# Designing an antibody against ribosomal protein bS20

The target is small ribosomal subunit protein bS20 from the Bacteroidota/Chlorobiota group.

Target sequence: MPQHASAVKRVRQSAARRLRNREHRSRMRTMVKRLLQTEDASVAKDLYPETQAYLDRLVTKGIIHRNKSAHYKSQISLHLNKVAR

Starting antibody Fv, numbered sequentially along each chain: VH: QVQLQQSGPRLVRPSQTLSLTCAISGDSVSSSNVAWSWIRQSPSRGLEWLGRTYYRSRWNNDYAVSVKSRITVNPDTSRNQFTLQLNSVTPEDTALYYCARAQIGGGLIDGGPLDYWGQGTLVTVSS VL: QSALTQPASVSGSPGQSITISCTGTSSEIDDYSEFNWYQQHPDKAPKVLLYEDSKRASGVSSRFSGSKSGNTASLTISGLQAEDQADYHCSSPDFFGDDVFGGGTKLTVL

The two are predicted to dock like this:
Amino acid sequence: MPQHASAVKRVRQSAARRLRNREHRSRMRTMVKRLLQTEDASVAKDLYPETQAYLDRLVTKGIIHRNKSAHYKSQISLHLNKVAR
Amino acid sequence: QVQLQQSGPRLVRPSQTLSLTCAISGDSVSSSNVAWSWIRQSPSRGLEWLGRTYYRSRWNNDYAVSVKSRITVNPDTSRNQFTLQLNSVTPEDTALYYCARAQIGGGLIDGGPLDYWGQGTLVTVSS
Amino acid sequence: QSALTQPASVSGSPGQSITISCTGTSSEIDDYSEFNWYQQHPDKAPKVLLYEDSKRASGVSSRFSGSKSGNTASLTISGLQAEDQADYHCSSPDFFGDDVFGGGTKLTVL
């Protein structure tokens, strides 16, 4: 009984963590996409600090790998340069 | 039981606007746990997601990068439907167009299954 | 040229098990993204089979199962039946959250 109850608890906690991480990744992708879809340079510049902070937080939490964060930051940088013209 | 019924013209000339409508029964276009999507299918590109609209505090839209300059997806709460408008079509926009409902959680939207689909509308773009 | 690569066709005999693979390129598919699977019979809309890599949609037979290892998702159909002859599509969100579909796999039941 105790071993079974402990295993059930571990499964529930793992499922909850997977769901939270999925929600974080979905929010991350939405934030990045919204920044990349704006053509207004001042709006893009205003969105950037919040987006960068979120990416860094997710790397720190181990929800995404630093290479993935670097990829998003590269795309954002290209876009900021594009709309600044 | 959720059903999606498509309507709209099947022949569109180049440079015109393709317009399709998806009427919803068994659910509300303003339901907060779903998104309303357009997908097209062609032999050369297979299935291709075009965009979605969904209600979370306000109406939101997400469009595929490949069409974002030409696409609009609008909800119509009074008729419980949503529409696709694709401007400046070319023969490359010839495809079988589907509307579909995406399951979404309490969080933000992507990657959710498309659990109900319309019957499909073959749109030909030709002179 | 899709970011998701599926074999163009697979075949099997009634009663066999078959597996369809779907591999995402790391340059376009988020390594943490989850895969959905759709079945499409001729002249019909796709129907969702699996979501979140391995969860079966309502009403889907337990003969359909899914798994993921790294960037490769797999759909396995056990106890193959004639009505399983269809096209099968995988999907996953890309870096922008856009749904991307594999090229599809035609399953022939011999």

Every structure and binding effect here is computed rather than measured.

1. Heavy-chain G105, in CDR-H3, has no consistent contact with the target. How would a candidate carrying G105E compare with the starting design, our initial template? Prediction: Lower affinity, so the template stays. The candidate has no reliable modeled pose, leaving no contacts to explain the drop.

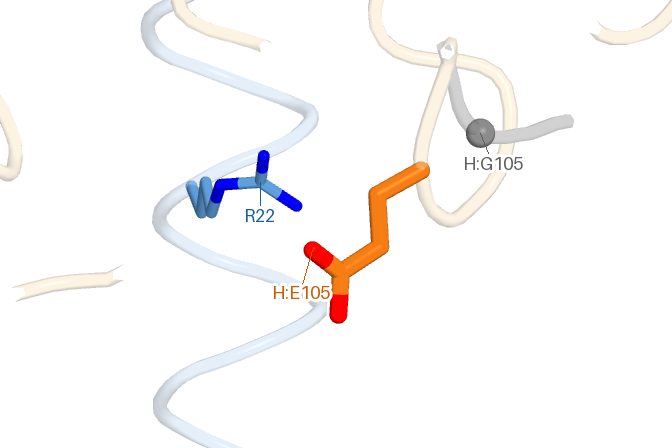
Heavy-chain G105E is overlaid on the earlier pose near target R22, with the old side chain gray, the new one orange and target residues blue. Dashes in these pictures mark polar contacts in a single prediction; the discussion ignores those that don't recur across predictions.

2. Heavy-chain L108, in CDR-H3, only grazes target S26. What does L108V do to binding? Prediction: Binding improves, and this candidate becomes the template. Valine rests against target R22 and E23, and heavy-chain G107 gains a backbone hydrogen bond to E23, although heavy-chain Y54 loses its hydrogen bond to target R34. The shorter, branched side chain may let the loop settle closer to the helix.

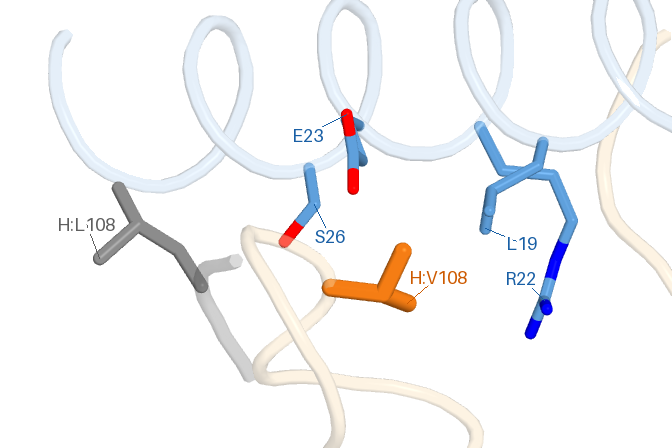
Heavy-chain L108V is shown with target L19, R22, E23 and S26, the old binder overlaid on the new pose.

3. Light-chain G97, in CDR-L3, lightly brushes target R29. Could G97D weaken the interaction? Prediction: Yes, likely by a lot, and glycine stays. No dependable pose emerges, so the cause is uncertain. The loop may need glycine's small size or backbone freedom.

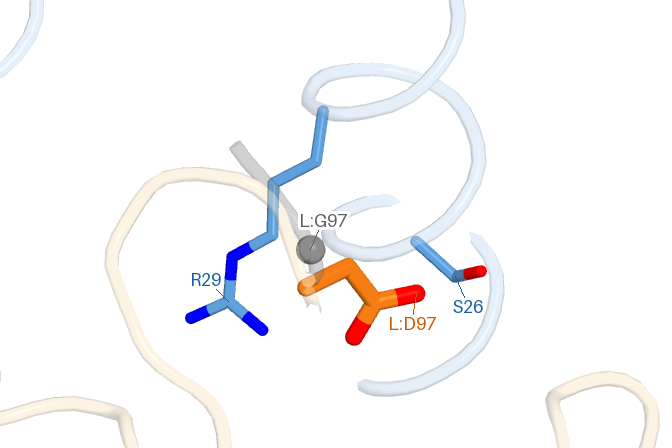
Light-chain G97D is shown with target S26 and R29.

4. Heavy-chain G107, in CDR-H3, makes backbone hydrogen bonds to target E23 and S26. If only G107A is introduced, how does affinity compare? Prediction: It falls below the template's, and the change is dropped. Alanine keeps the S26 bond but merely leans on E23, and heavy-chain K68 loses contact with target Q37. Even a methyl group seems to disturb the loop's close approach.

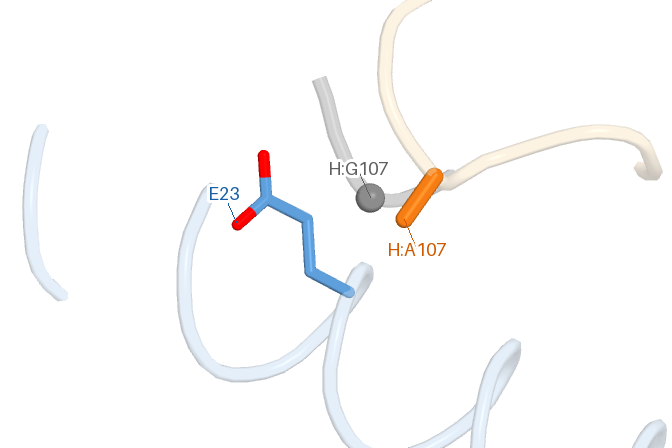
Heavy-chain G107A is shown with target E23.

5. Heavy-chain D110, in CDR-H3, touches and hydrogen-bonds to target S26 and forms a salt bridge with target R29. What is the effect of D110Y? Prediction: Binding is impaired, so aspartate remains. Tyrosine lies against target R29 and T30 and hydrogen-bonds to T30. The light chain gains polar contacts, but the heavy chain loses contacts with target E23, K33 and Q37. The bulky, neutral ring probably shifts the interface as well as sacrificing the charge pair.

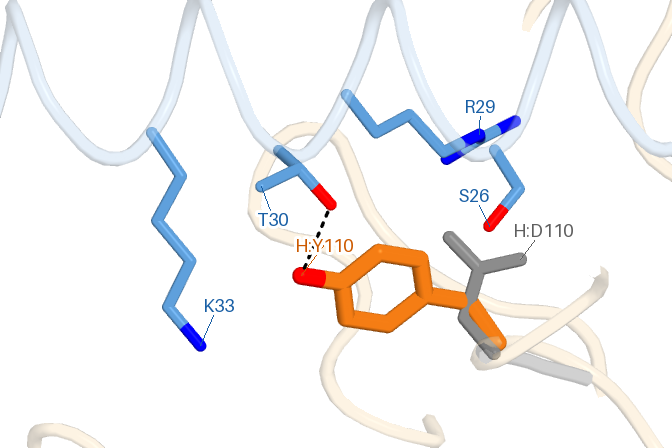
Heavy-chain D110Y is shown with target S26, R29, T30 and K33.

6. Light-chain D31, in CDR-L1, makes glancing contact with target K68. Could D31Y weaken binding? Prediction: Yes, it likely does, and the template stands. Tyrosine finds no lasting contact, though light-chain S33 gains a hydrogen bond to target R29. Removing a negative charge near a lysine may cost some longer-range attraction.

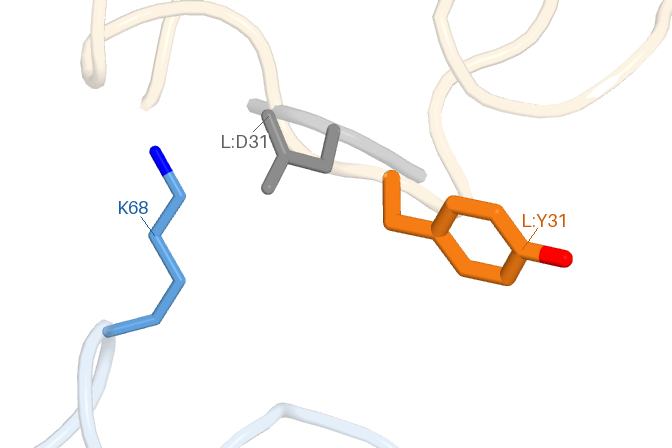
Light-chain D31Y is shown with target K68.

7. Heavy-chain G107 still has its backbone hydrogen bonds to target E23 and S26. How would a candidate with G107S compare? Prediction: Affinity is lower, so glycine is kept. Serine touches E23, but both bonds disappear. Together with the alanine result, this suggests that a side chain here interferes with backbone placement.

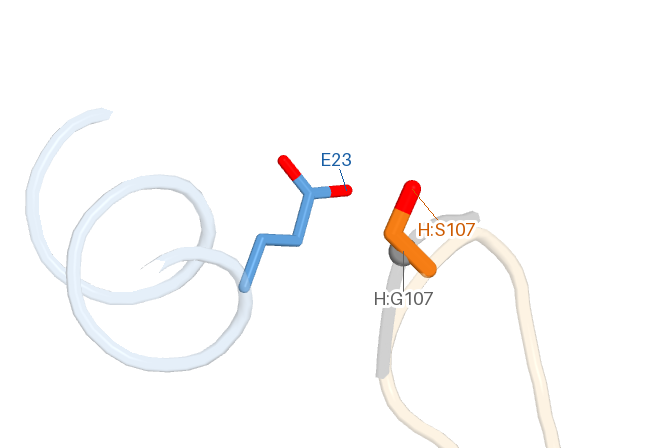
Heavy-chain G107S is shown with target E23.

8. Light-chain F95, in CDR-L3, sits against target H71 and Y72, with a backbone hydrogen bond to Y72. How does binding respond to F95E? Prediction: It improves, and the change joins heavy-chain L108V in the template. Glutamate preserves the Y72 contacts and hydrogen-bonds to H71. Elsewhere, light-chain E34 gains a salt bridge with target R25, and light-chain K55 no longer sits close to the similarly charged target R18. An acidic hydrogen-bond acceptor plausibly suits this polar, basic patch better than a phenyl ring.

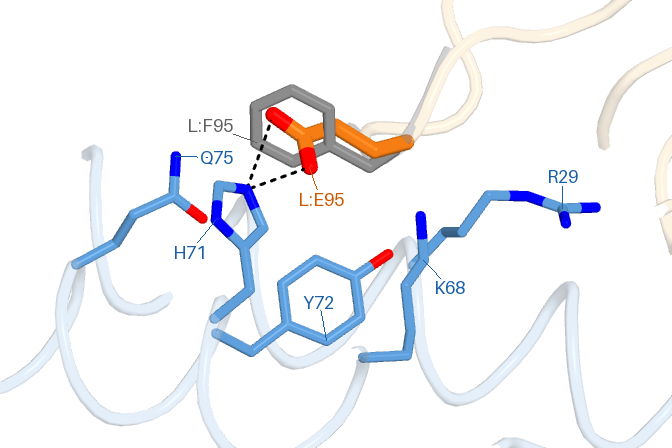
Light-chain F95E is shown with target R29, K68, H71, Y72 and Q75.

9. Light-chain I29, in CDR-L1, has no stable target contact. Might I29L weaken the interaction? Prediction: Unlikely; binding stays similar, and the template is unchanged. Leucine does not engage the target either, which probably explains why this conservative swap matters little.

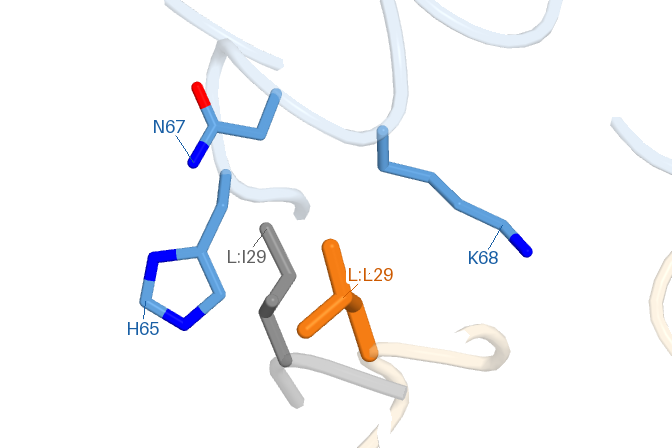
Light-chain I29L is shown with target H65, N67 and K68.

10. Light-chain Y32, in CDR-L1, rests on target R25 and I64 and makes a backbone hydrogen bond to R25. Where would Y32D leave affinity? Prediction: Roughly unchanged, so tyrosine stays. Aspartate gives up the I64 contact and the backbone bond, but still touches R25 and forms a salt bridge with it. Light-chain D30 also pairs with target K68. The gains and losses appear to cancel.

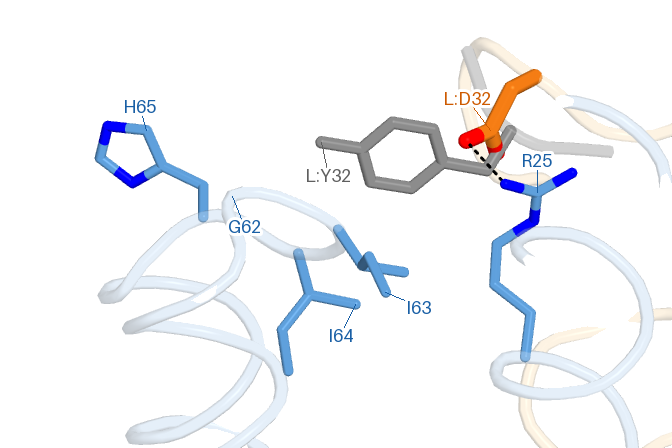
Light-chain Y32D is shown with target R25, G62, I63, I64 and H65.

11. Heavy-chain G105 still lacks a consistent target contact. What does G105E do in the current template, heavy-chain L108V + light-chain F95E? Prediction: Binding improves, and the change is carried forward. Glutamate lies against target L19 and forms a salt bridge with target R22. The same change fared worse in the starting design, so context matters. The intervening changes may position the loop to use the charge, though neither can be credited alone.

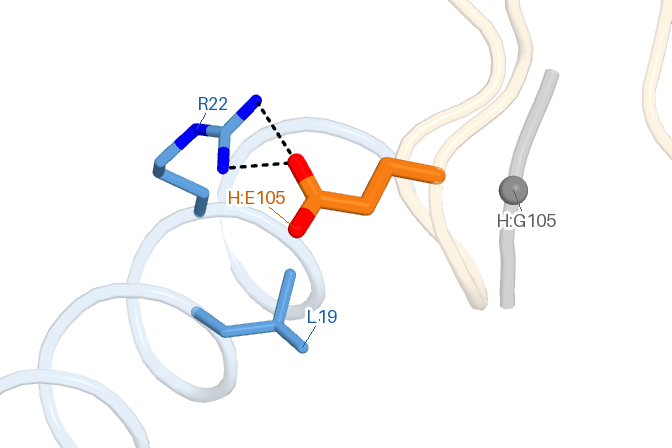
Heavy-chain G105E is shown with target L19 and R22.

12. Light-chain E34, in CDR-L1, forms a salt bridge with target R22. Could E34D loosen the interaction? Prediction: Probably not; binding is comparable, and the template keeps glutamate. Aspartate pairs with target R18 as well as R22, without a clear benefit. Either acid seems adequate beside these arginines.

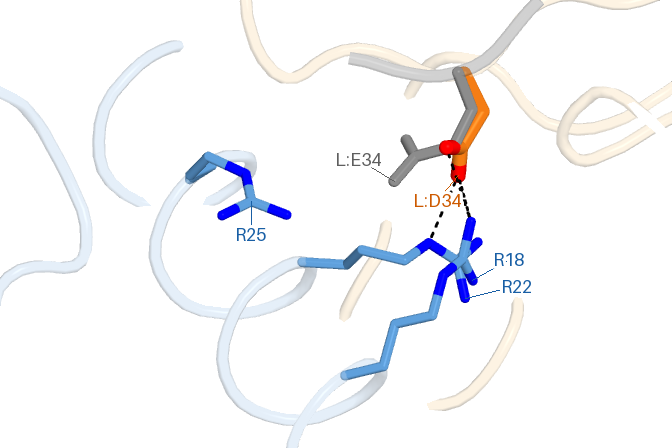
Light-chain E34D is shown with target R18, R22 and R25.

13. Light-chain G97 has only marginal contact with target R29. How would a candidate differing by G97E compare? Prediction: Affinity is lower, and the change is set aside. Glutamate scarcely reaches target K33, while neighboring light-chain F96 loses its contact with that lysine. Both acids fare poorly here, perhaps because they distort a loop that depends on glycine.

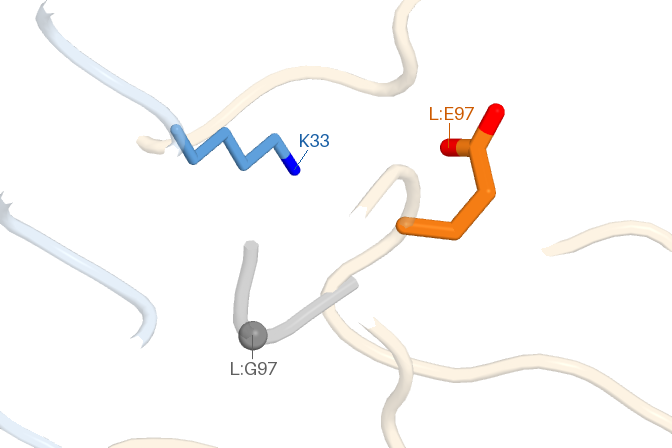
Light-chain G97E is shown with target K33, the old binder overlaid on the new pose.

14. Heavy-chain V108 nestles against target R22 and E23. What is the outcome of V108T? Prediction: Binding is impaired, so valine stays. Threonine keeps the R22 contact but trades packing against E23 for a hydrogen bond to its backbone. Since the two side chains have similar shapes, the nonpolar surface seems more valuable than that bond.

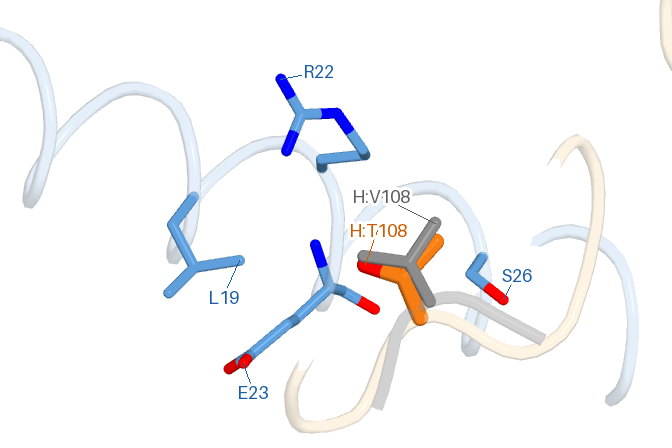
Heavy-chain V108T is shown with target L19, R22, E23 and S26.

15. Heavy-chain V108 remains in contact with target R22 and E23. Could V108E weaken binding? Prediction: Yes, likely by a wide margin, and the template holds. Glutamate loses both contacts and only skims target S26. A longer, charged side chain probably fits poorly and may be repelled by E23.

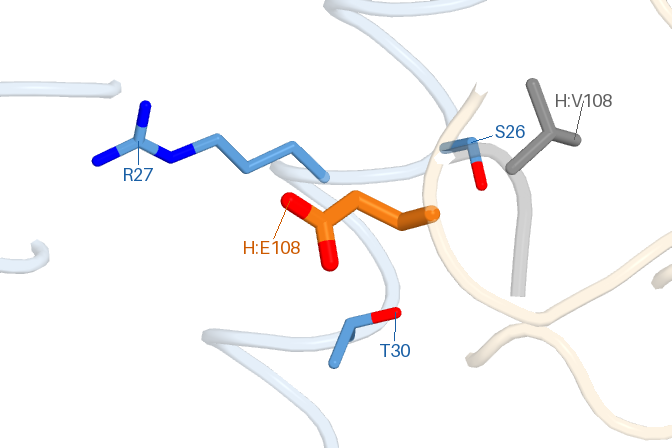
Heavy-chain V108E is shown with target S26, R27 and T30, the old binder overlaid on the new pose.

16. Light-chain I29 makes no persistent contact with the target. How would affinity compare with I29D in place? Prediction: It is about the same, so isoleucine remains. Aspartate touches target K68 and forms a salt bridge with it. The cost of stripping water from the charges may offset their attraction.

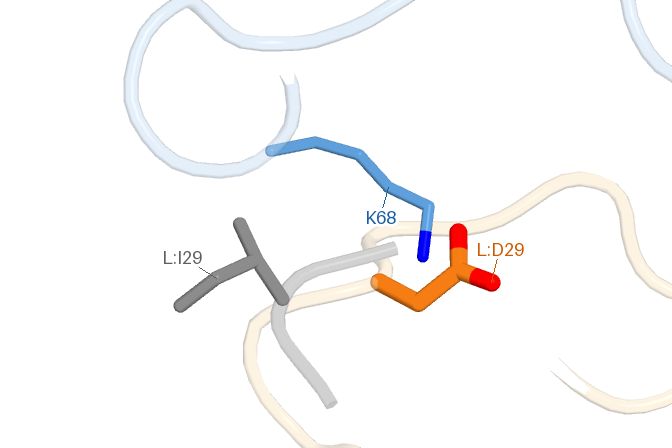
Light-chain I29D is shown with target K68, the old binder overlaid on the new pose.

The best design combines heavy-chain G105E + L108V with light-chain F95E. It has a confidently modeled interface and is predicted to bind far better than the start.

Final sequence: VH: QVQLQQSGPRLVRPSQTLSLTCAISGDSVSSSNVAWSWIRQSPSRGLEWLGRTYYRSRWNNDYAVSVKSRITVNPDTSRNQFTLQLNSVTPEDTALYYCARAQIEGGVIDGGPLDYWGQGTLVTVSS VL: QSALTQPASVSGSPGQSITISCTGTSSEIDDYSEFNWYQQHPDKAPKVLLYEDSKRASGVSSRFSGSKSGNTASLTISGLQAEDQADYHCSSPDEFGDDVFGGGTKLTVL

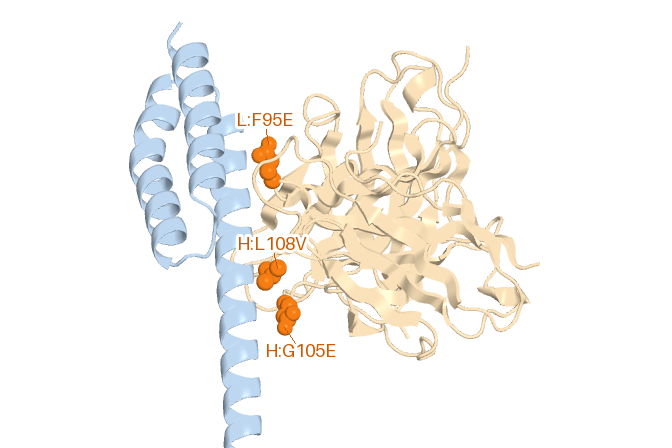
The final complex shows the target in pale blue and the binder in pale orange, with side chains that differ from the start as orange spheres.

So what does bS20 want from a binder? The predictions favor well-placed acids facing its basic helices. In the final model, heavy-chain E105 and light-chain E34 and E52 surround target R22, heavy-chain D110 pairs with target R29, and light-chain D98 pairs with target K33. Light-chain E95 forms a salt bridge with target K68 and hydrogen bonds with target H71, Y72 and Q75.

They also favor a close fit, with compact, nonpolar valine at heavy-chain 108 and glycine at heavy-chain 107 and light-chain 97. Light-chain F96, though never varied, supplies an aromatic ring against target V32, K33, L36 and Q75.

The predictions argue against replacing those glycines, putting a longer or polar residue at heavy-chain 108, or swapping heavy-chain D110 or light-chain D31 for tyrosine. Extra salt bridges from light-chain 29, 32 and 34 bring no clear predicted gain, so negative charge seems to help only where the loop can hold it in a useful position.